Side-chain swaps in a minibinder against a Desulfovibrio methyltransferase

This site on a class I SAM-dependent methyltransferase from Desulfovibrio mixes oily side chains with positively charged arginines and exposed loop backbone. A binder must cover the nonpolar surface without stranding polar groups away from water. All structures and binding effects described here are inferred by computation, not observed.

Target sequence: MFIPLLSYVLDRLPLGNALKGITVNGLDALMRKTKAPVWHDYAIRQRQWRRHACTACRWLRGVLPPDAAIFEPGCGSAANLLWLGQQGFRKLYGSDISPEALELGVELAAHLHLPLDIWQDDGLRPARLPQNLDGILSVNWLYHIPGADFGDFLRQYRDSLKPGGYLACDMVTRHYDHVPGNQWHSQDQHRPEAERRPSEYTIRLDPKEVRDIAARHGFALVRHTCFVLSRPQRAVYLLQRTA

Starting binder, 63 residues in three helices: SMKEDLIAWIEEQLVKVNAAEKTQETEEERILVQDGLKLAKENEGDDDLLITIHTEIVEVFFL

Folding the sequences together gives this model.
Amino acid sequence: MFIPLLSYVLDRLPLGNALKGITVNGLDALMRKTKAPVWHDYAIRQRQWRRHACTACRWLRGVLPPDAAIFEPGCGSAANLLWLGQQGFRKLYGSDISPEALELGVELAAHLHLPLDIWQDDGLRPARLPQNLDGILSVNWLYHIPGADFGDFLRQYRDSLKPGGYLACDMVTRHYDHVPGNQWHSQDQHRPEAERRPSEYTIRLDPKEVRDIAARHGFALVRHTCFVLSRPQRAVYLLQRTA
Amino acid sequence: SMKEDLIAWIEEQLVKVNAAEKTQETEEERILVQDGLKLAKENEGDDDLLITIHTEIVEVFFL
């Protein structure tokens, strides 16, 4: 008996049947108007890119009441926050360094009639840091930032969460340390070595490391799952503030 | 065995994706299926990993 399909159905289809991004009529016209980078269109539309993002969002939805306040540092065009808005959340906050991505997020929120409070900020050194949050979401962000540290990130945001509040995040795993060319930017593999940029995947951690770092910074690891076929391989974590 | 059935199923998906029109999306799908096959063959006896591989391929193709 082939059981893997049953496990798929139990974990994903009944409760998370929309692996799609947000539903937006007229998205093509909106993307052209804002001149958003093509990666934002990809993040909004394509399910293969979003599997770990959707899982992080579903896990927050599963543990938070609809009146919860949720913040996403590095929110980009706010596709994840707006998806949560379509799930009934109304207290949605985010920051990003890219004014072009934020403009798209504002236009999407207006188009969808959803409340969204997003602003330009450095998520590692925020000028504005929301307080009394129920949830934090960090997806496709932290491990792209040169010099960022996972422990420092958790320490930075712990006090923004209520006691018992949740943080959902993704992380590149240590598997990527063994991928040929992993020291270089993935788009530069065909260029002469002198012209290659450093890797865009600056943090790589296995689940045991995430558990240990989280524990040192006042978070318990509630659950995790690995996306072993993602390139790079990623894992998604649900953390709960313990102190 | 579950492993042998999974590998055969993945090989069927690889044949299908190799026959598909070559686009950026189908090339990404082909790479994902190839990686899944390699990982399944290399990690004998790890049923949780095999279930994970199957689940991820199903998510991509069958949603």

Each variant is built on, and compared with, the best design so far, called the parent.

(1) Swapping glutamate 29 to glutamine, glutamate 56 to leucine and leucine 63 to histidine is expected to lower affinity sharply. No reliable binding arrangement emerges. Binder Glu29 and Leu63 only graze the target in the parent, whereas Glu56 on helix 3 forms a salt bridge with target Arg51 and hydrogen bonds to the backbone of Val228 and Leu229. Leucine can do neither, making that swap the likeliest, though unisolated, cause.

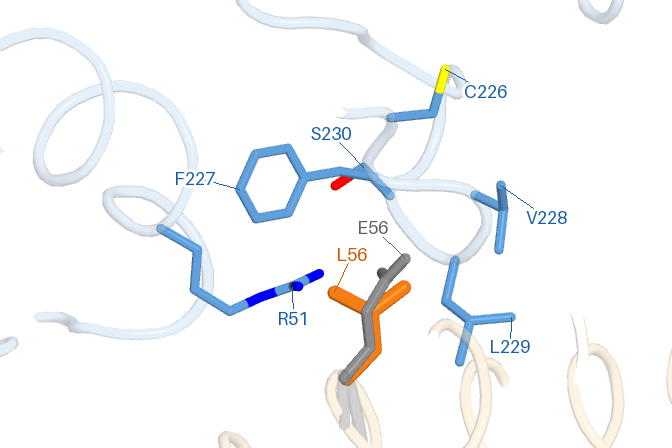
Glutamate 56 to leucine, overlaid on the parent's pose near target Arg51, Val228 and Leu229, with the old side chain gray, the new one orange and target residues blue. Throughout, dashed lines are the polar contacts of just the one model drawn; the text goes by what most predictions agree on, which may be fewer bonds.

(2) Carrying leucine 32 to methionine, the design is predicted to bind more strongly, and it becomes the parent. Both side chains rest on target Leu229 from helix 2, but the binder resettles: its His54 gains target Ile3 and its Val58 gains Leu10, while its Glu56 loses packing against Arg51. Flexible, unbranched methionine may permit this better seating.

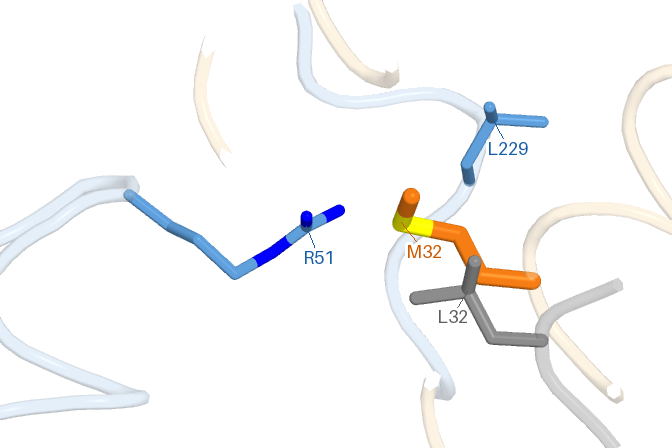
Leucine 32 to methionine, with target Arg51 and Leu229.

(3) Calculations indicate that valine 60 to tyrosine strongly disfavors complex formation. Binder Val60, on helix 3, only brushes target Arg51, and with tyrosine the complex cannot be modelled with confidence. The larger ring may not be accommodated in this parent.

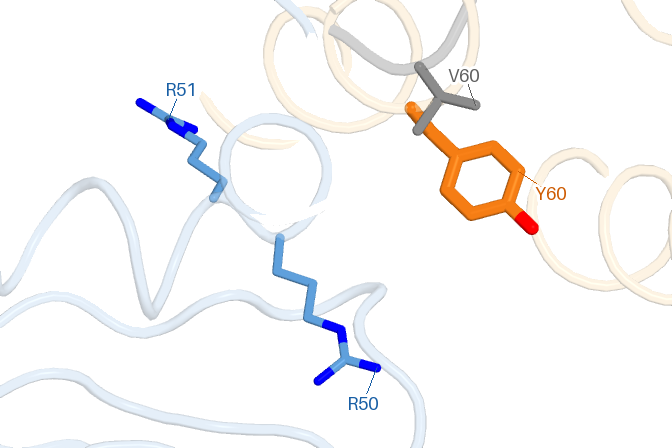
Valine 60 to tyrosine, with target Arg50 and Arg51.

(4) With tryptophan 9 to phenylalanine, methionine 32 to leucine and asparagine 43 to aspartate, predicted affinity is about level, and the parent stays. Binder position 9 gives up target Ser7, and loop position 43 has no lasting contact either way. Leu32 still meets target Leu229, but the Ile3 and Leu10 contacts that arrived with methionine disappear. Another swap may offset that loss.

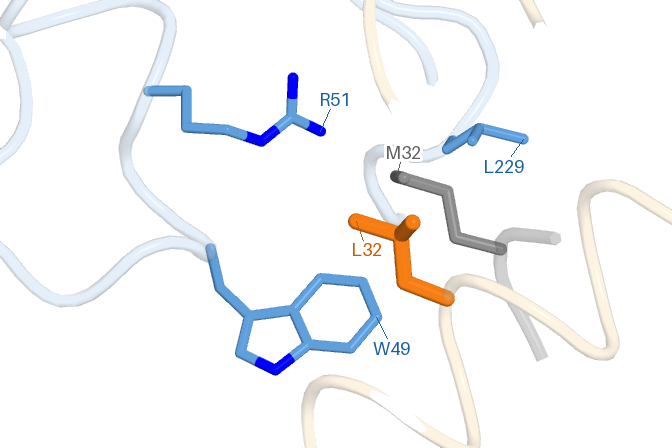
Methionine 32 to leucine, with target Trp49, Arg51 and Leu229.

(5) Judged against the parent, the leucine 6 to phenylalanine variant has a looser predicted hold. This helix 1 residue leaves target Ile3 for Leu5, Tyr8 and Val9. The binder shifts, and its His54 and Val58 lose target Ile3 and Leu10. The ring finds new partners, apparently at the cost of a better overall alignment.

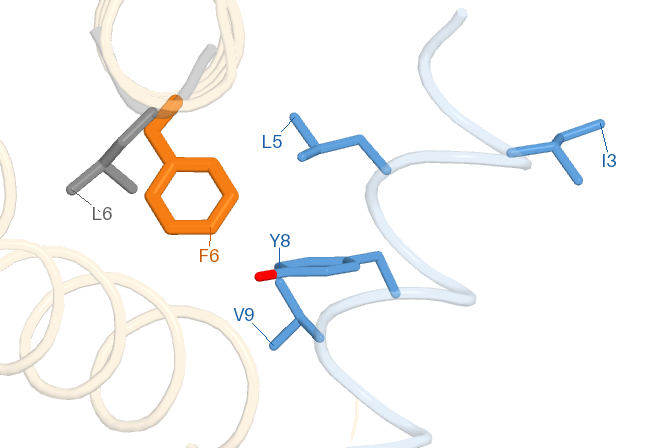
Leucine 6 to phenylalanine, with target Ile3, Leu5, Tyr8 and Val9.

(6) Tryptophan 9 to phenylalanine alone is expected to raise affinity, and it is carried forward. Binder Trp9 on helix 1 touches and hydrogen bonds to target Ser7, while Phe9 lies against Ile3. A smaller, wholly nonpolar ring seems to suit this oily patch. In variant 4, its benefit may have been cancelled by the return to Leu32.

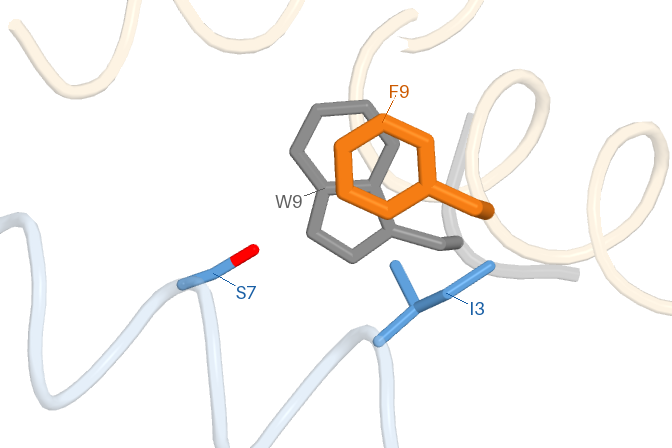
Tryptophan 9 to phenylalanine, with target Ile3 and Ser7.

(7) Carrying phenylalanine 9 to tyrosine, glutamine 24 to glutamate and glutamate 25 to aspartate, the binder is predicted to be weaker. Both new acids on helix 2 pair with target Arg47. However, binder Tyr9 loses target Ile3, and the displaced binder gives up the salt bridge from its Asp35 to Arg231. The new charge pairs apparently do not repay such losses, though no single swap can be blamed.

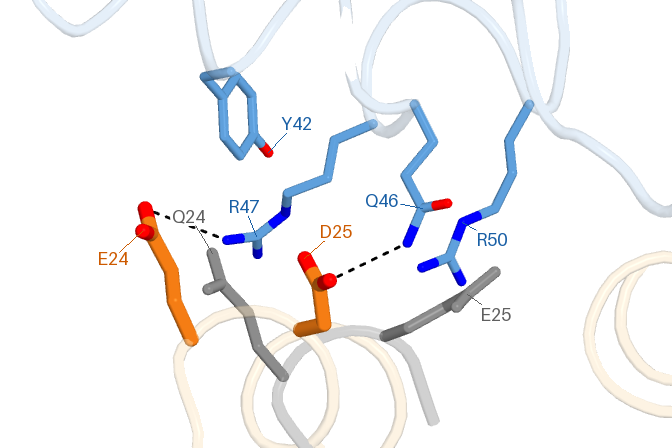
Glutamine 24 to glutamate and glutamate 25 to aspartate, with target Tyr42, Gln46, Arg47 and Arg50.

(8) Calculations indicate that valine 60 to tyrosine, now alongside Phe9, strongly disfavors the complex. Binder Val60 sits against target Arg51, whereas Tyr60 meets Gln48 and makes a backbone hydrogen bond with Arg47. Binder Ile31 also loses target Arg231. These modest changes do not readily explain so large a drop.

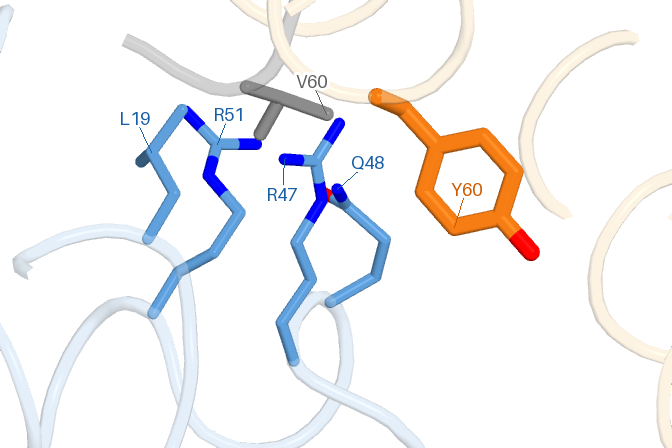
Valine 60 to tyrosine, with target Leu19, Arg47, Gln48 and Arg51.

(9) With histidine 54 to isoleucine, predicted affinity falls steeply. This helix 3 position trades target Ile3 for Val9. The binder moves, picking up target Leu5 and Leu13 while its Val60 loses Arg51. Histidine's flat ring may set an alignment that branched isoleucine cannot, despite being less oily.

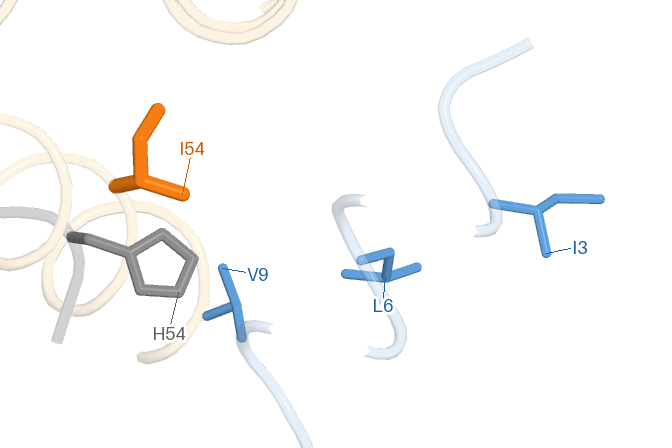
Histidine 54 to isoleucine, with target Ile3, Leu6 and Val9.

(10) The variant with glutamate 28 to histidine, glutamate 29 to lysine and valine 60 to tyrosine has a firmer predicted hold and becomes the parent. On binder helix 2, position 28 exchanges a hydrogen bond to target Tyr42 for packing on Gln48, and Lys29 has no persistent partner. Binder Tyr60 now nestles among target Leu19, Arg47, Gln48 and Arg51, keeping the backbone hydrogen bond with Arg47 seen in variant 8. Since tyrosine alone fared badly, one or both helix 2 swaps probably help it settle.

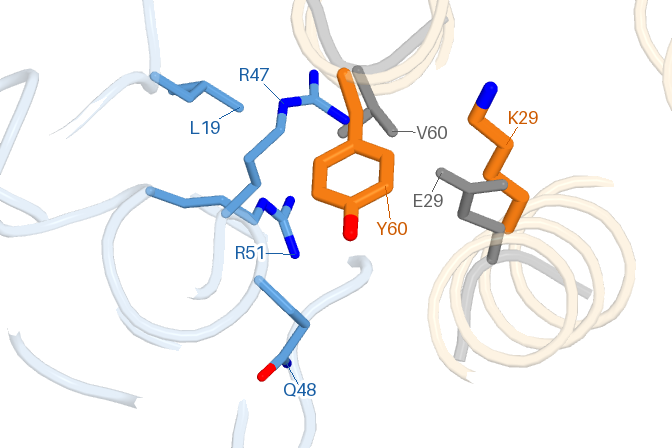
Valine 60 to tyrosine and glutamate 29 to lysine, with target Leu19, Arg47, Gln48 and Arg51.

(11) Swapping aspartate 5 to arginine, glutamate 25 to aspartate and leucine 49 to glutamine is expected to lower affinity greatly. Binder Arg5 scarcely reaches the target, and the shorter Asp25 loses the salt bridge to target Arg47. Binder Gln49 abandons target Val228 to hydrogen bond with the Cys226 backbone. The binder slides, gaining polar contacts with target Arg223 and Thr225 but breaking its Glu56 bridge to Arg51, seemingly a poor exchange.

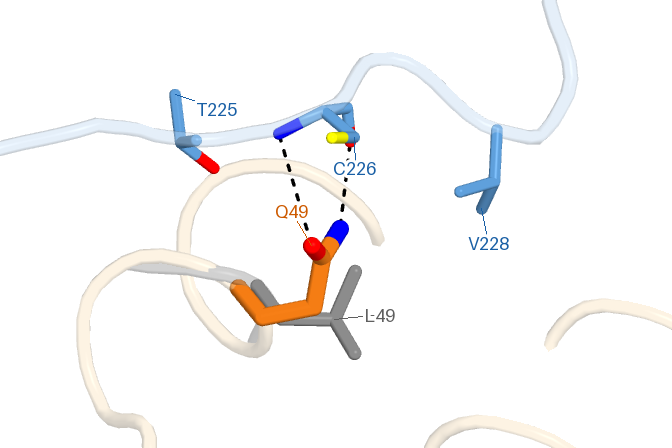
Leucine 49 to glutamine, with the parent overlaid on the new pose, near target Thr225, Cys226 and Val228.

(12) Carrying phenylalanine 9 to leucine, the binder is predicted to be much weaker. Binder Phe9 covers target Ile3, and with leucine no dependable pose is found. Nonpolar character alone appears insufficient here, and the ring's reach or flat face probably matters.

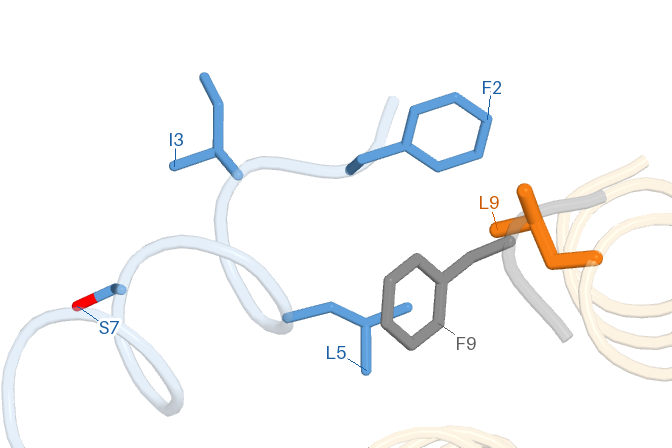
Phenylalanine 9 to leucine, with target Phe2, Ile3, Leu5 and Ser7.

(13) Calculations indicate that tyrosine 60 to valine disfavors complex formation. Binder Val60 touches target Trp49 and Arg51 but loses Leu19, Arg47 and Gln48 as the pose changes. This reversal isolates the tyrosine: it is predicted to help alongside binder His28 and Lys29, although it hurt without them.

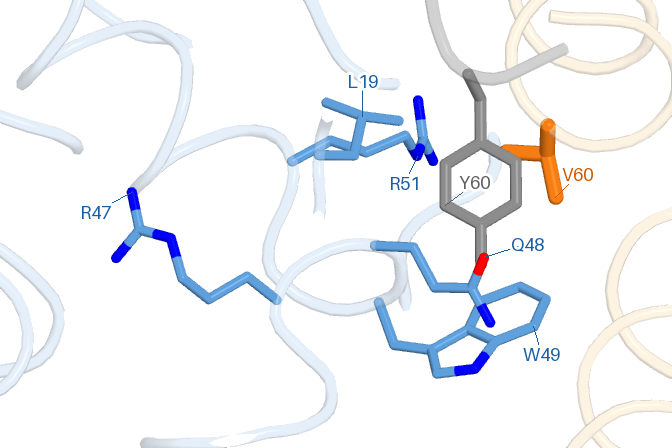
Tyrosine 60 to valine, with target Leu19, Arg47, Gln48, Trp49 and Arg51.

(14) With glycine 36 to arginine, glutamate 59 to proline and leucine 63 to arginine, predicted affinity drops heavily. No credible complex results. In the parent, binder Gly36 lies near target Leu229, Glu59 meets Leu19 and pairs with Arg58, and Leu63 bonds backbone to backbone with Asn17 and Ala18. Proline removes the acid and may distort helix 3, while the added arginines could crowd or repel the target.

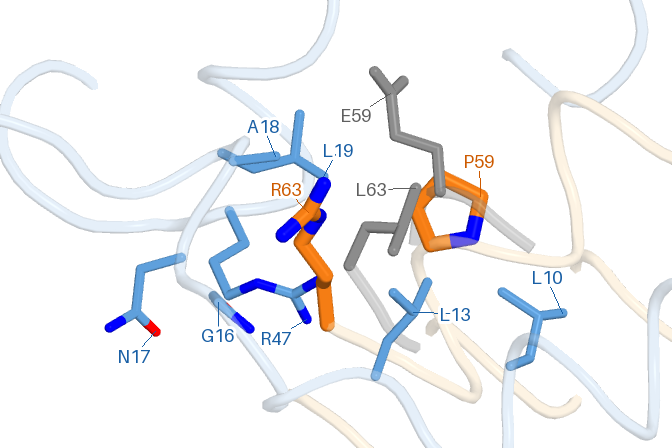
Leucine 63 to arginine and glutamate 59 to proline, overlaid on the parent's pose near target Asn17, Ala18 and Leu19.

(15) The variant with leucine 6 to valine, phenylalanine 9 to leucine and leucine 49 to phenylalanine has a far looser predicted hold. Its placement is uncertain. Binder positions 6 and 9 face target Ile3 in the parent, and position 49 covers Val228. Leu9 was already damaging alone, so little can be concluded about the other swaps.

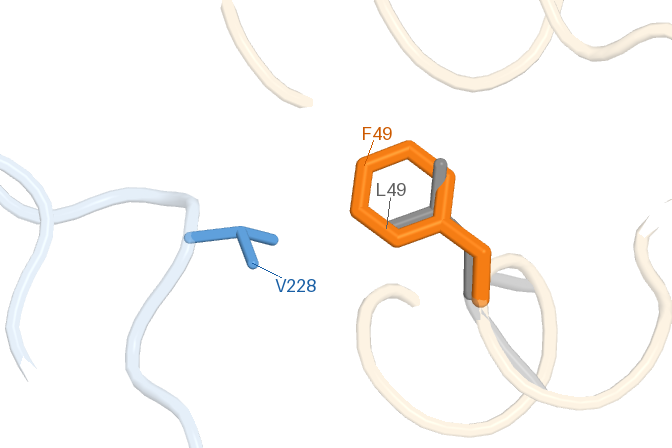
Leucine 49 to phenylalanine, overlaid on the parent's pose near target Val228.

(16) Swapping aspartate 5 to leucine, methionine 32 to phenylalanine and valine 58 to tryptophan is expected to lower affinity substantially. The modelled binder finds no convincing seat. In the parent, its Asp5 is peripheral, while Met32 and Val58 fit against target Leu229 and Leu10. Rigid rings may overfill either spot.

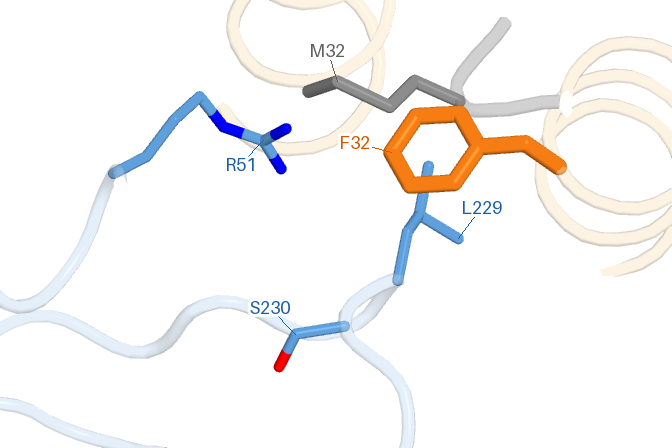
Methionine 32 to phenylalanine, with target Arg51, Leu229 and Ser230.

(17) Carrying aspartate 5 to methionine, the binder is probably weaker than the parent, by computation. Binder Asp5 on helix 1 only skims target Ile3, and Met5 makes no stable contact, so the interface does not explain the decline. An acid may simply suit the start of a helix better.

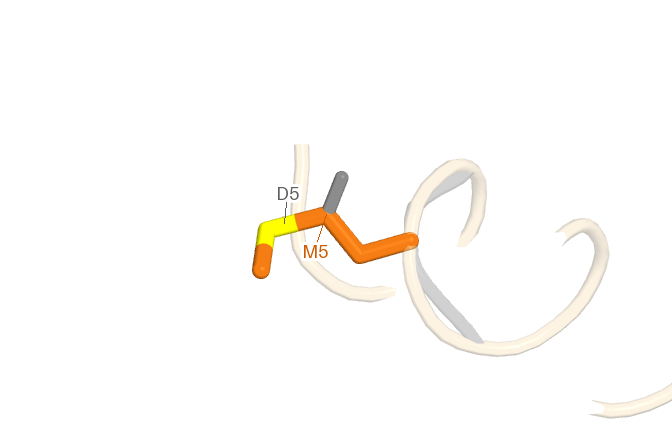
Aspartate 5 to methionine, with the parent overlaid on the new pose and no target residue near enough to draw.

(18) Calculations indicate that leucine 39 to serine, isoleucine 57 to phenylalanine and tyrosine 60 to glutamine strongly disfavor the complex. Binder Ser39 and Phe57 still touch target Val228 and Leu229, respectively, but Gln60 leaves the tyrosine's niche. The binder drifts toward target Arg223 and Thr225, as in variant 11, and its Glu25, His28 and Leu49 lose Arg47, Gln48 and Val228. Removing the tyrosine plausibly contributes.

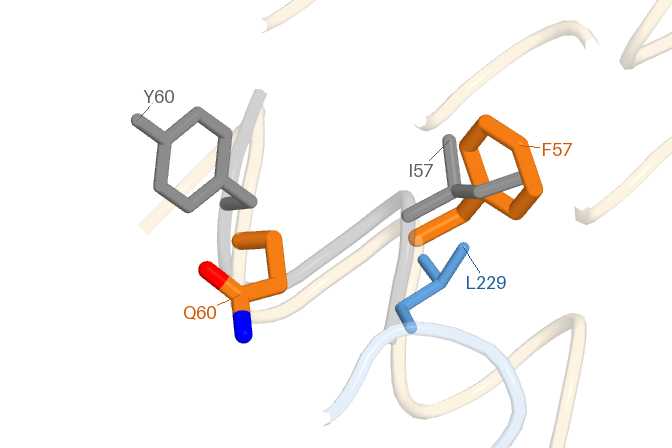
Tyrosine 60 to glutamine and isoleucine 57 to phenylalanine, with the parent overlaid on the new pose, near target Leu229.

The best design is variant 10, which differs from the start by Phe9, His28, Lys29, Met32 and Tyr60. Its interface is confidently modelled, and its predicted binding is far better than that of the starting design.

Final sequence: SMKEDLIAFIEEQLVKVNAAEKTQETEHKRIMVQDGLKLAKENEGDDDLLITIHTEIVEYFFL

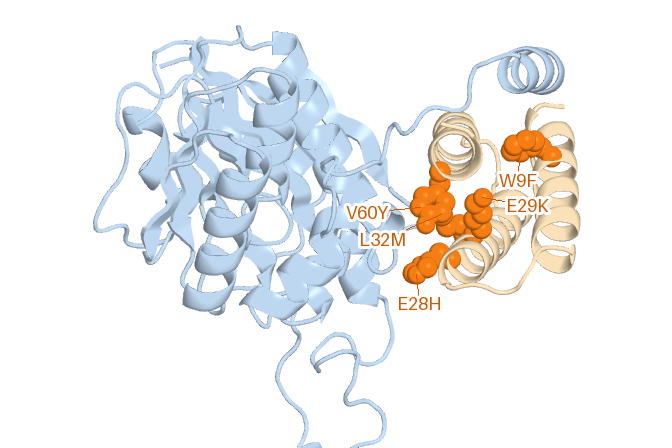
The whole final complex, with the target pale blue, the binder pale orange and side chains that differ from the start as orange spheres.

The predictions favor nonpolar cover for the target's Val228 and Leu229, supplied by binder Met32, Leu39, Leu49 and Ile57, with methionine preferred to leucine at 32. Target Ile3 is best met by binder Phe9 and His54, and target Leu10 is covered by binder Val58 and Phe62. Tyrosine at binder position 60 is favored beside target Leu19, Arg47, Gln48 and Arg51, but only in designs that also carry His28 and Lys29.

Acids answer the target's arginines: binder Glu25 pairs with Arg47, Asp35 with Arg231, Glu59 with Arg58, and Glu56 with Arg51 while also bonding to the loop backbone. None is tested alone, so their individual importance is inferred.

The predictions argue against methionine at binder position 5, phenylalanine at 6, leucine at 9 and isoleucine at 54. More tentatively, they disfavor proline in helix 3, bulky rings at 32 or 58, and new polar contacts gained by pulling the binder out of its established alignment.